Designing an antibody Fv against a DUF2007 domain

How does a binder grip a surface where opposite charges lie side by side? This site, on a DUF2007 domain-containing protein from Streptosporangiales, mixes arginines and acids with a few aliphatic and aromatic side chains. Covering a charge costs it water, and an interface must repay that cost.

Target sequence: MDAIMMLGWLLEHDVNALIRVDAERGGIRPWTFHASGGPQDDRWTVRADAYSAEECLQQVRKALRAHGLDLPEQGS

Starting design: VH: EVQLVESGGGLVQPGGSLRLSCAASGFIFYLNDFTWVRQAPGKGLEWVSVIEFLGSILYADSVKGRFTISRHNSKNTLFLQMNSLRAEDTAVYYCARQLSMDVIDVWGQGTTVTVSS VL: DIQMTQSPSSLSASVGDRVTITCRASQSNDNPANWYQQKPGKAPKLLIFASSRLYTGAPSRFSGSGSGTDFTLTISSLQPEDFATYYCQQGNDEPGITFGQGTKLEIK

The two are predicted to dock like this:
């Protein structure tokens, strides 16, 4: 899945999201995904930190599924 | 170059309060998560609290309700407000840079808090 | 909550010895373990992360292994500067992170 397409999908579902890479982490899980959503009085957050974008997406899918969000599969 | 420097430790009576500060330099502060870890004299390391880059916070059960972690991104400073202090809070307090809920890669030198009558 | 138990709590060894320190989590959460070295009067510093990855600048004589509930730190040939206390650590969803009680390594 393209990261821009994923962010667009999340925006359509009222989810705040960012994806970030940190070159200064000394190789420790430089990829970060953060998302938040839900009502202001019951807001949820999820976070994944990973060694690759693919691993990060895998963790994100699992975390978002717990909140009722199934990211569309890229046609693998 | 990458540094975390704690201050604000001292001697305080039980029931008292202290505010610890941690000054950071050599990296981009607002992009990072920070934690407090303490070590009682002759004892091991005990996690106290974490604040993530977007403001999510967790506390150890032993300090929940008494301690408040906070950050001031434009001043590159992390804080720990400690209230209702007890003798068992006596420790060296380290501020540290932590990847969310996992590894700690940068530690300060520590500041000593002593809670006694 | 998860408890991390290190073995042994202390040991003495000679320069050149192979040293093994173990860490056991009370239950598996599929998280890796990290290892820290703390010399007397100093802050801890990171040696091993993700169970087996050597942190930049750490001596190559240090290695880590393990998964599930059992994790190991190995020093292949002990040096005089390795006199320290070693802590394992694992992240948890709540209450955050957990450290082992420490292993004090003394040089004979």
């Amino acid at each position: 899945m393209d990261a821009i397409m994923m962010l667009g999908w999340l925006l359509e579902h009222d989810v705040n999201a960012l994806i970030r890479v940190d070159a200064e982490r000394g190789g420790i899980r430089p990829w970060t995904f953060h998302a938040s959503g839900g009502p202001q009085d019951d807001r949820w957050t999820v976070r994944a930190d990973a060694y690759s974008a693919e691993e990060c997406l895998q963790q994100v899918r699992k975390a978002l599924r717990a909140h009722g969000l199934d990211l569309p599969e890229q046609g693998s | 170059e990458v540094q975390l420097v704690e201050s604000g430790g001292g001697l305080v009576q039980p029931g008292g309060s202290l505010r610890l500060s941690c000054a950071a330099s050599g990296f981009i502060f607002y992009l990072n998560d920070f934690t407090w870890v303490r070590q009682a004299p002759g004892k091991g390391l005990e996690w106290v609290s974490v604040i993530e880059f977007l403001g999510s916070i967790l506390y150890a059960d032993s300090v929940k309700g008494r301690f408040t972690i906070s950050r001031h991104n434009s001043k590159n400073t992390l804080f720990l407000q400690m209230n209702s202090l007890r003798a068992e809070d006596t420790a060296v307090y380290y501020c540290a840079r932590q990847l969310s809920m996992d590894v700690i890669d940068v530690w300060g030198q520590g500041t000593t808090v002593t809670v006694s009558s | 909550d998860i408890q991390m138990t290190q073995s042994p709590s202390s040991l003495s060894a000679s320069v050149g010895d192979r040293v093994t320190i173990t860490c056991r989590a009370s239950q598996s959460n599929d998280n890796p373990a990290n290892w820290y070295q703390q010399k007397p009067g100093k802050a801890p510093k990171l040696l091993i992360f993700a169970s087996s990855r050597l942190y930049t600048g750490a001596p190559s004589r240090f290695s880590g292994s393990g998964s599930g509930t059992d994790f190991t730190l190995t020093i292949s040939s002990l040096q005089p500067e390795d006199f320290a206390t070693y802590y394992c650590q694992q992240g948890n969803d709540e209450p955050g992170i957990t450290f082992g009680q420490g292993t004090k390594l003394e040089i004979k």

All structures and outcomes here are computed, with each substitution's effect inferred from a predicted complex and never measured. Numbering runs sequentially along each chain, not by an antibody convention. Binder residues are marked VH or VL, and unmarked residues are the target's. Each round is compared with the parent, the best design so far.

1. VH L31, in CDR-H1, packs against R20 and hydrogen-bonds to it through the backbone. What would you expect from L to H at position 31? Result: Stronger predicted binding, so this becomes the parent. Histidine keeps both contacts and adds a hydrogen bond to D22, while VH I28 engages E24. A polar ring probably suits this charged pair better than leucine does.

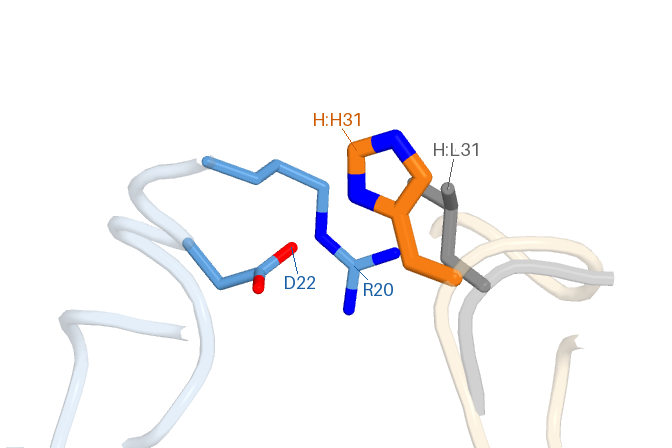
VH L to H at position 31 beside target R20 and D22, with the old side chain gray, the new orange and target residues blue. Dashes in these pictures mark polar contacts in a single prediction; only those that persist from model to model count as bonds in the text.

2. VH F53, in CDR-H2, rests on L18, R20, T32, H34 and R47, and VH D102, in CDR-H3, forms a salt bridge with R29. Are F to L at position 53 and D to G at position 102 bad news? Result: Yes, predicted binding suffers badly. No reliable pose emerges, and losing either the broad ring or the charge could be responsible.

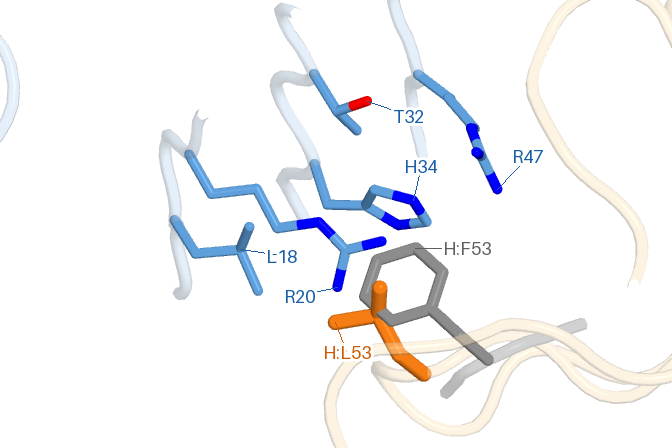
VH F to L at position 53, with target L18, R20, T32, H34 and R47.

3. VH H31 touches R20 and D22. Does H to Y at position 31 gain or lose affinity? Result: It loses much of its predicted affinity, and its placement is uncertain. Tyrosine may be too long to reproduce histidine's hydrogen bond.

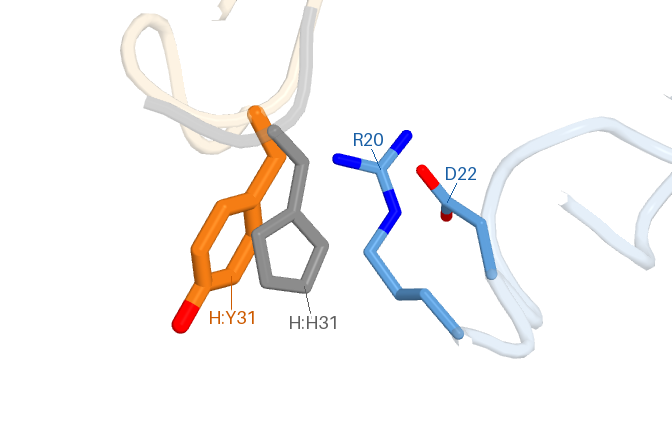
VH H to Y at position 31, with target R20 and D22.

4. VH R97, at the base of CDR-H3, only grazes E24. Does R to K at position 97 strengthen binding? Result: No, predicted binding weakens, with no dependable pose. So slight a contact hardly explains this; arginine may help support the loop.

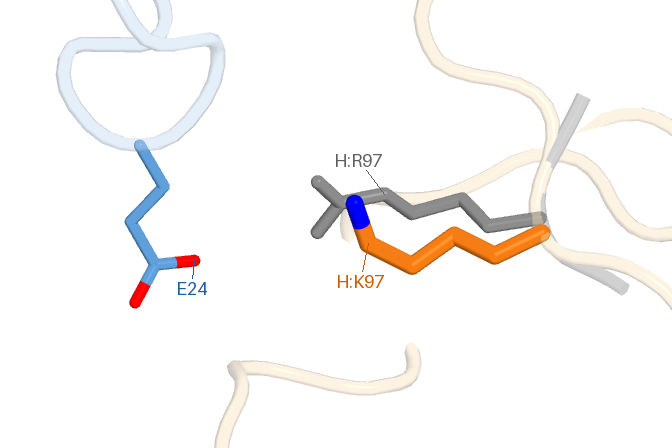
VH R to K at position 97, with target E24.

5. VH F53 lies across the target's strands, from L18 to R47. How would you sum up F to Y at position 53? Result: Reduced predicted binding. Tyrosine keeps R20, H34 and R47 but loses L18 and T32, and VH H31 loses its bond to D22. The added hydroxyl probably displaces the ring.

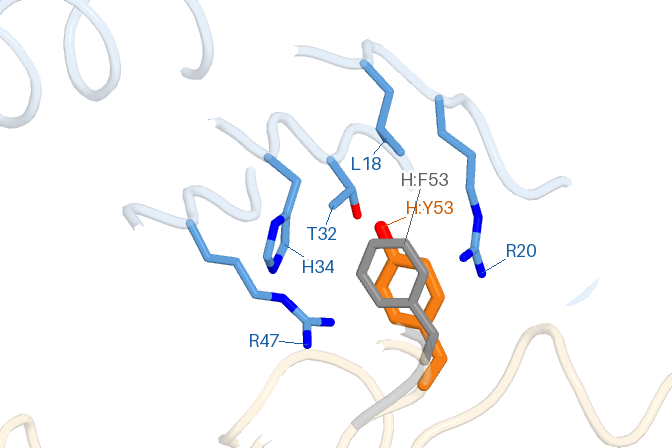
VH F to Y at position 53, with target L18, R20, T32, H34 and R47.

6. VH D33 pairs with R47, and VH L54 leans on H34. What should D to Y at position 33 and L to S at position 54 do? Result: Weaken predicted binding greatly. No trustworthy pose remains. A salt bridge and a nonpolar contact are removed together, so their costs cannot be separated.

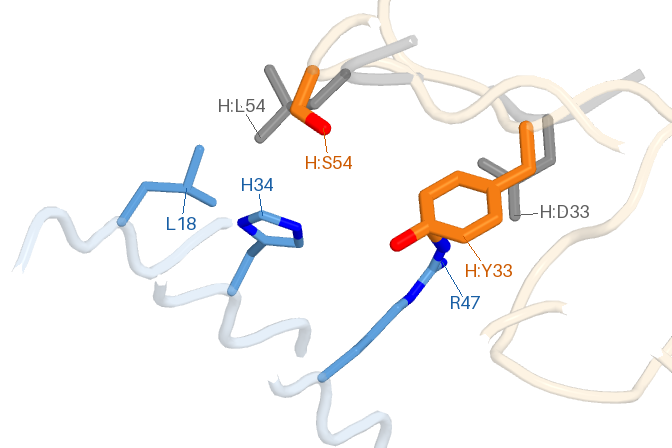
VH D to Y at position 33 and L to S at 54, with target L18, H34 and R47.

7. In CDR-H2, VH E52 forms a salt bridge with R47, and VH L54 touches H34. Are E to D at position 52 and L to I at position 54 bad news? Result: No, predicted binding rises, and both are carried forward. Isoleucine still meets H34, while the shorter acid scarcely reaches R47. These contacts do not explain the gain.

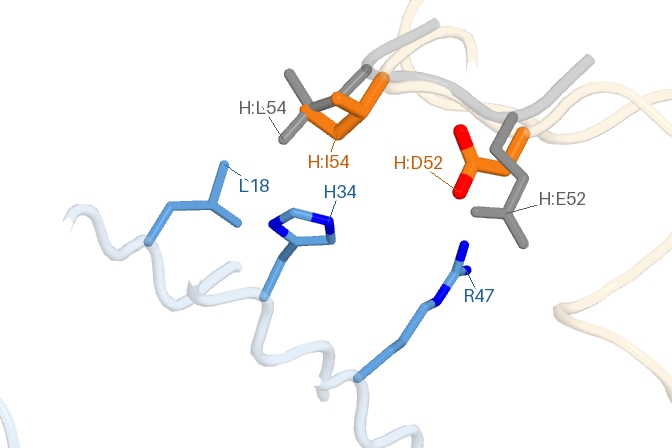
VH E to D at position 52 and L to I at 54, with target L18, H34 and R47.

8. VH I28 touches E24 and bonds to it through the backbone. In CDR-H3, VH S100 brushes R29, R47 and D49, and VH M101 has no steady partner. Do I to T at position 28, S to G at 100 and M to R at 101 gain or lose affinity? Result: They gain predicted affinity, giving a new parent. Threonine adds a hydrogen bond to E24, and glycine makes only glancing contacts. Arginine pairs with D49 and bonds to R47's backbone, despite their like charges, and VH D52 now bridges to R47. The richer polar network plausibly helps, but the credit is shared.

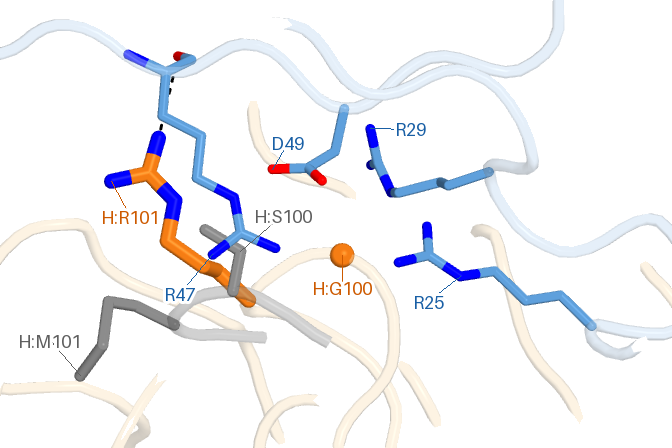
VH S to G at position 100 and M to R at 101, with target R25, R29, R47 and D49.

9. VH F27 skims E24, and VL Y55, in CDR-L2, packs against I28. Do VH F to G at position 27 and VL Y to H at position 55 strengthen binding? Result: No, predicted binding falls. Histidine has no lasting target contact, so lost cover over I28 is one possible cause; glycine may also loosen CDR-H1.

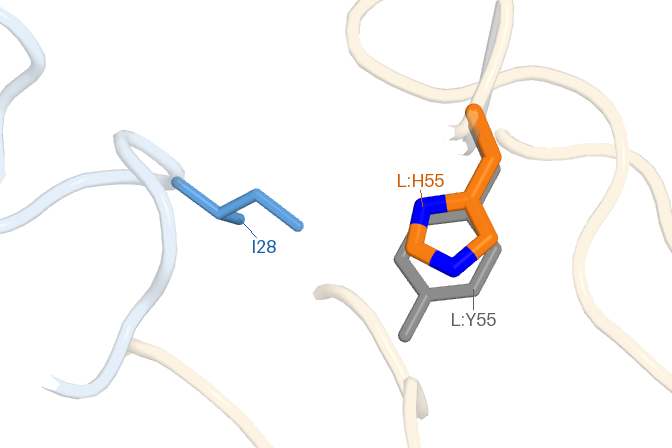
VL Y to H at position 55, with target I28.

10. VH F27 grazes E24, VH D33 pairs with R47, and VH L99 sits against R25 and I28. What follows from F to I at position 27, D to Y at 33 and L to F at 99? Result: Sharply reduced predicted binding. Isoleucine finds no partner, phenylalanine keeps leucine's contacts, and tyrosine trades the salt bridge for a hydrogen bond to D49. VH T28, VH H31 and VH R101 each lose a hydrogen bond. As in round 6, removing the acid is suspect but not isolated.

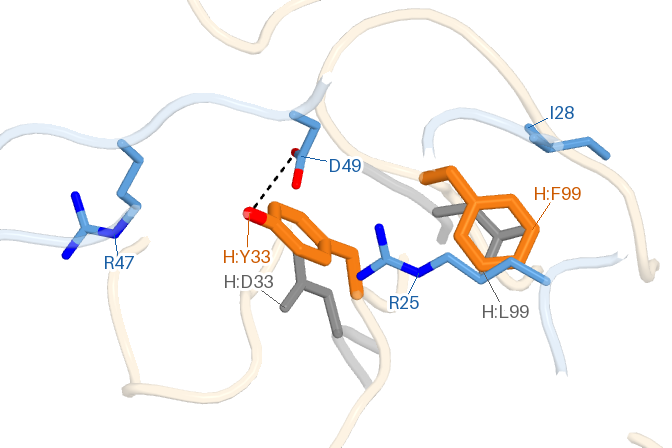
VH D to Y at position 33 and L to F at 99, with target R25, I28, R47 and D49.

11. VH R97 lightly touches E24, and VH D102 pairs with R29. What would you expect from R to Y at position 97 and D to L at 102? Result: Much weaker predicted binding, with no settled pose. Either could contribute, since even lysine is unfavorable at 97 and leucine cannot offset R29's charge.

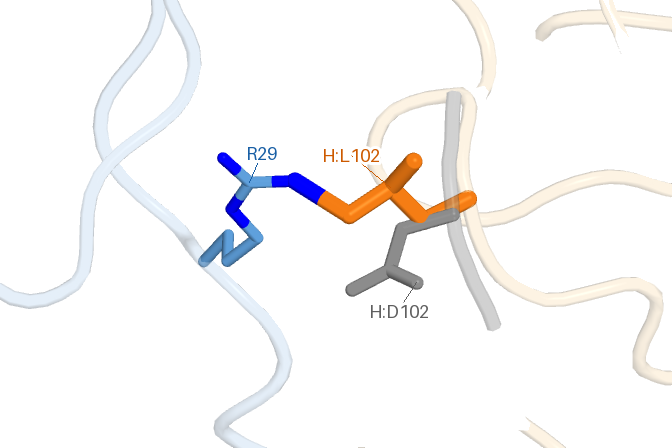
VH D to L at position 102, with target R29.

12. VH Y30 and VH F34 have no steady target contact, and VL P32, in CDR-L1, brushes R29. Are VH Y to S at position 30, VH F to L at 34 and VL P to D at 32 bad news? Result: No, predicted binding improves, and all three are kept. None holds a steady contact, but VH H31 gains a backbone hydrogen bond to R25, perhaps because CDR-H1 settles differently.

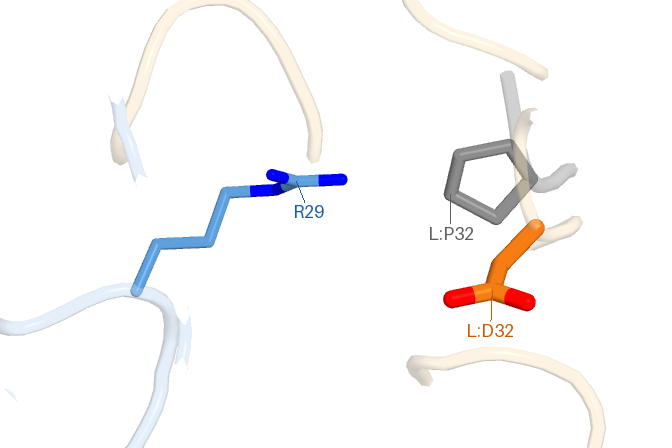
VL P to D at position 32, with target R29.

13. VH N32 hydrogen-bonds to R25, while VL P95, in CDR-L3, has no regular partner. Do VH N to D at position 32 and VL P to L at 95 gain or lose affinity? Result: They gain predicted affinity and join the parent. Aspartate forms a salt bridge with R25, though it sits near the like-charged E24, and VH H31 adds a bond to R20. Leucine makes no steady contact, so the bridge is the likelier, though unproven, cause.

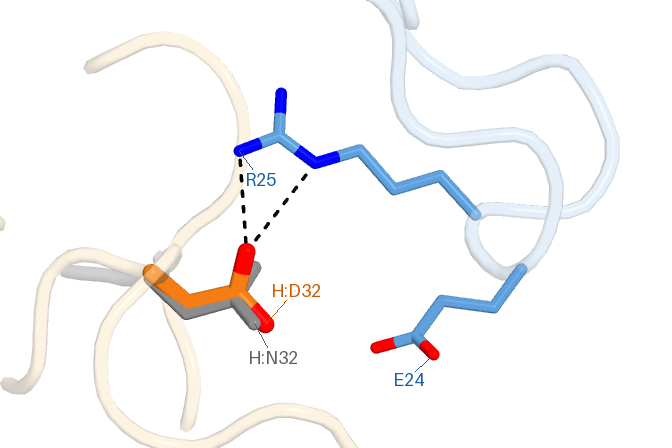
VH N to D at position 32, with target E24 and R25.

14. VH F27 grazes E24, and VH R101 engages D49 and R47's backbone. Do F to G at position 27 and R to D at 101 strengthen binding? Result: No, predicted binding drops steeply. Aspartate holds no target residue, and VH D32 loses R25. Repulsion from D49 is plausible, although the glycine also features in round 9's loss.

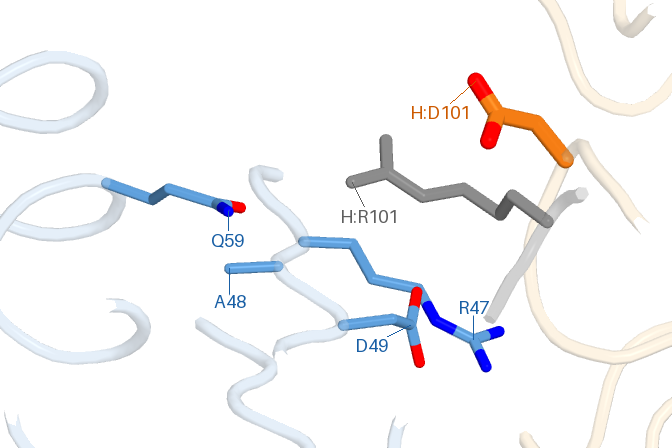
VH R to D at position 101, with target R47, A48, D49 and Q59.

15. VH D32 pairs with R25, VH I54 touches H34, and framework residue VL F49 covers I28 and Y51. How would you sum up VH D to Q at position 32, VH I to Q at 54 and VL F to I at 49? Result: Reduced predicted binding. VH Q32 bonds to D22 instead, VH Q54 touches L18 and H34, and VL I49 loses Y51. VH H31 sheds hydrogen bonds to R20, D22 and R25, suggesting a disturbed CDR-H1 network.

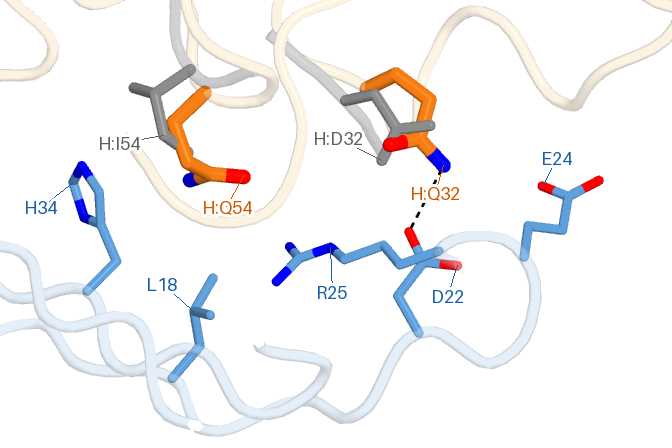
VH D to Q at position 32 and I to Q at 54, with target L18, D22, E24, R25 and H34.

16. VH F27 skims E24, VL D32 bridges to R29 in this parent, and VL F49 covers I28 and Y51. What should VH F to W at position 27, VL D to F at 32 and VL F to Y at 49 do? Result: Weaken predicted binding considerably. Tryptophan and tyrosine keep their predecessors' contacts, while VL F32 exchanges the salt bridge for packing against Y51, possibly a poor trade. VH H31 also loses a bond to R20.

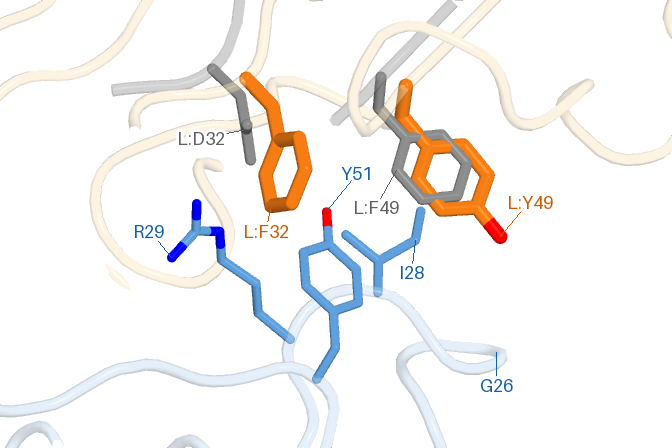
VL D to F at position 32 and F to Y at 49, with target G26, I28, R29 and Y51.

17. VH H31 bonds to R20, D22 and R25, and the backbone of VH G100 bonds to R29. Are H to D at position 31 and G to Y at 100 bad news? Result: Yes, predicted binding suffers heavily, and no credible pose appears. Aspartate may repel D22, or tyrosine may crowd CDR-H3.

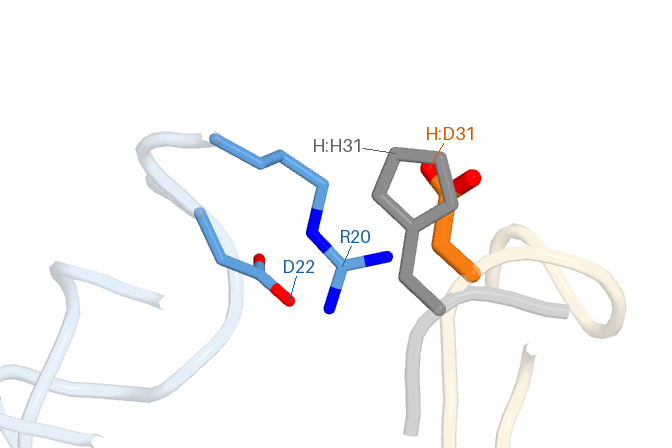
VH H to D at position 31, with target R20 and D22.

18. VH G100 and VL D32 both hold R29. Do VH G to R at position 100 and VL D to T at 32 gain or lose affinity? Result: They lose a great deal of predicted affinity. Arginine presses against the like-charged R47, threonine only brushes R29, and VH H31 loses bonds to R20 and R25. Repulsion and the lost bridge may both matter.

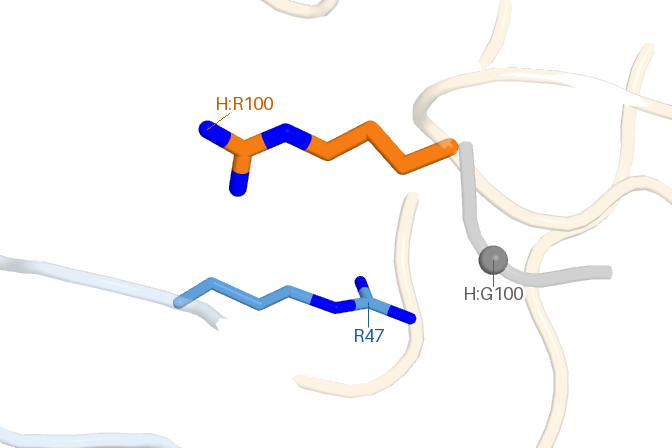
VH G to R at position 100 beside target R47, with the old binder laid onto the new pose.

The best design comes from round 13 and carries the substitutions of rounds 1, 7, 8, 12 and 13. It is predicted to bind far better than the start, with a confidently modelled interface.

Final design: VH: EVQLVESGGGLVQPGGSLRLSCAASGFTFSHDDLTWVRQAPGKGLEWVSVIDFIGSILYADSVKGRFTISRHNSKNTLFLQMNSLRAEDTAVYYCARQLGRDVIDVWGQGTTVTVSS VL: DIQMTQSPSSLSASVGDRVTITCRASQSNDNDANWYQQKPGKAPKLLIFASSRLYTGAPSRFSGSGSGTDFTLTISSLQPEDFATYYCQQGNDELGITFGQGTKLEIK

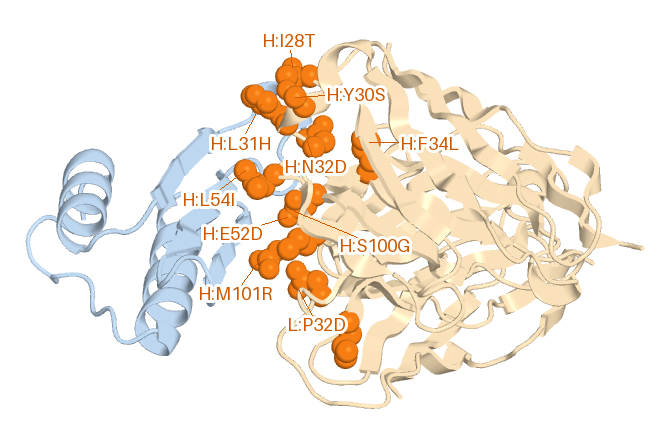
The final complex, with the target pale blue, the binder pale orange and side chains that differ from the start as orange spheres.

So what does this target want? The predictions favor acids facing its arginines: VH D32 for R25, VH D33 and VH D52 for R47, and VH D102 and VL D32 for R29. Its own acids are met by VH R101 at D49, and by hydrogen bonds from VH H31 to D22 and VH T28 to E24. For packing, they favor VH F53 over L18, T32, H34 and R47, an aliphatic VH I54 on H34, and VH L99, VH V103, VL F49 and VL Y55 around I28, with VL F49 also covering Y51.

Single substitutions argue against tyrosine at VH 31 or VH 53 and lysine at VH 97. Grouped substitutions give less certain advice: avoid bulk at VH 100, an acid at VH 31 or VH 101, and neutral replacements for the acids that pair with the target's arginines.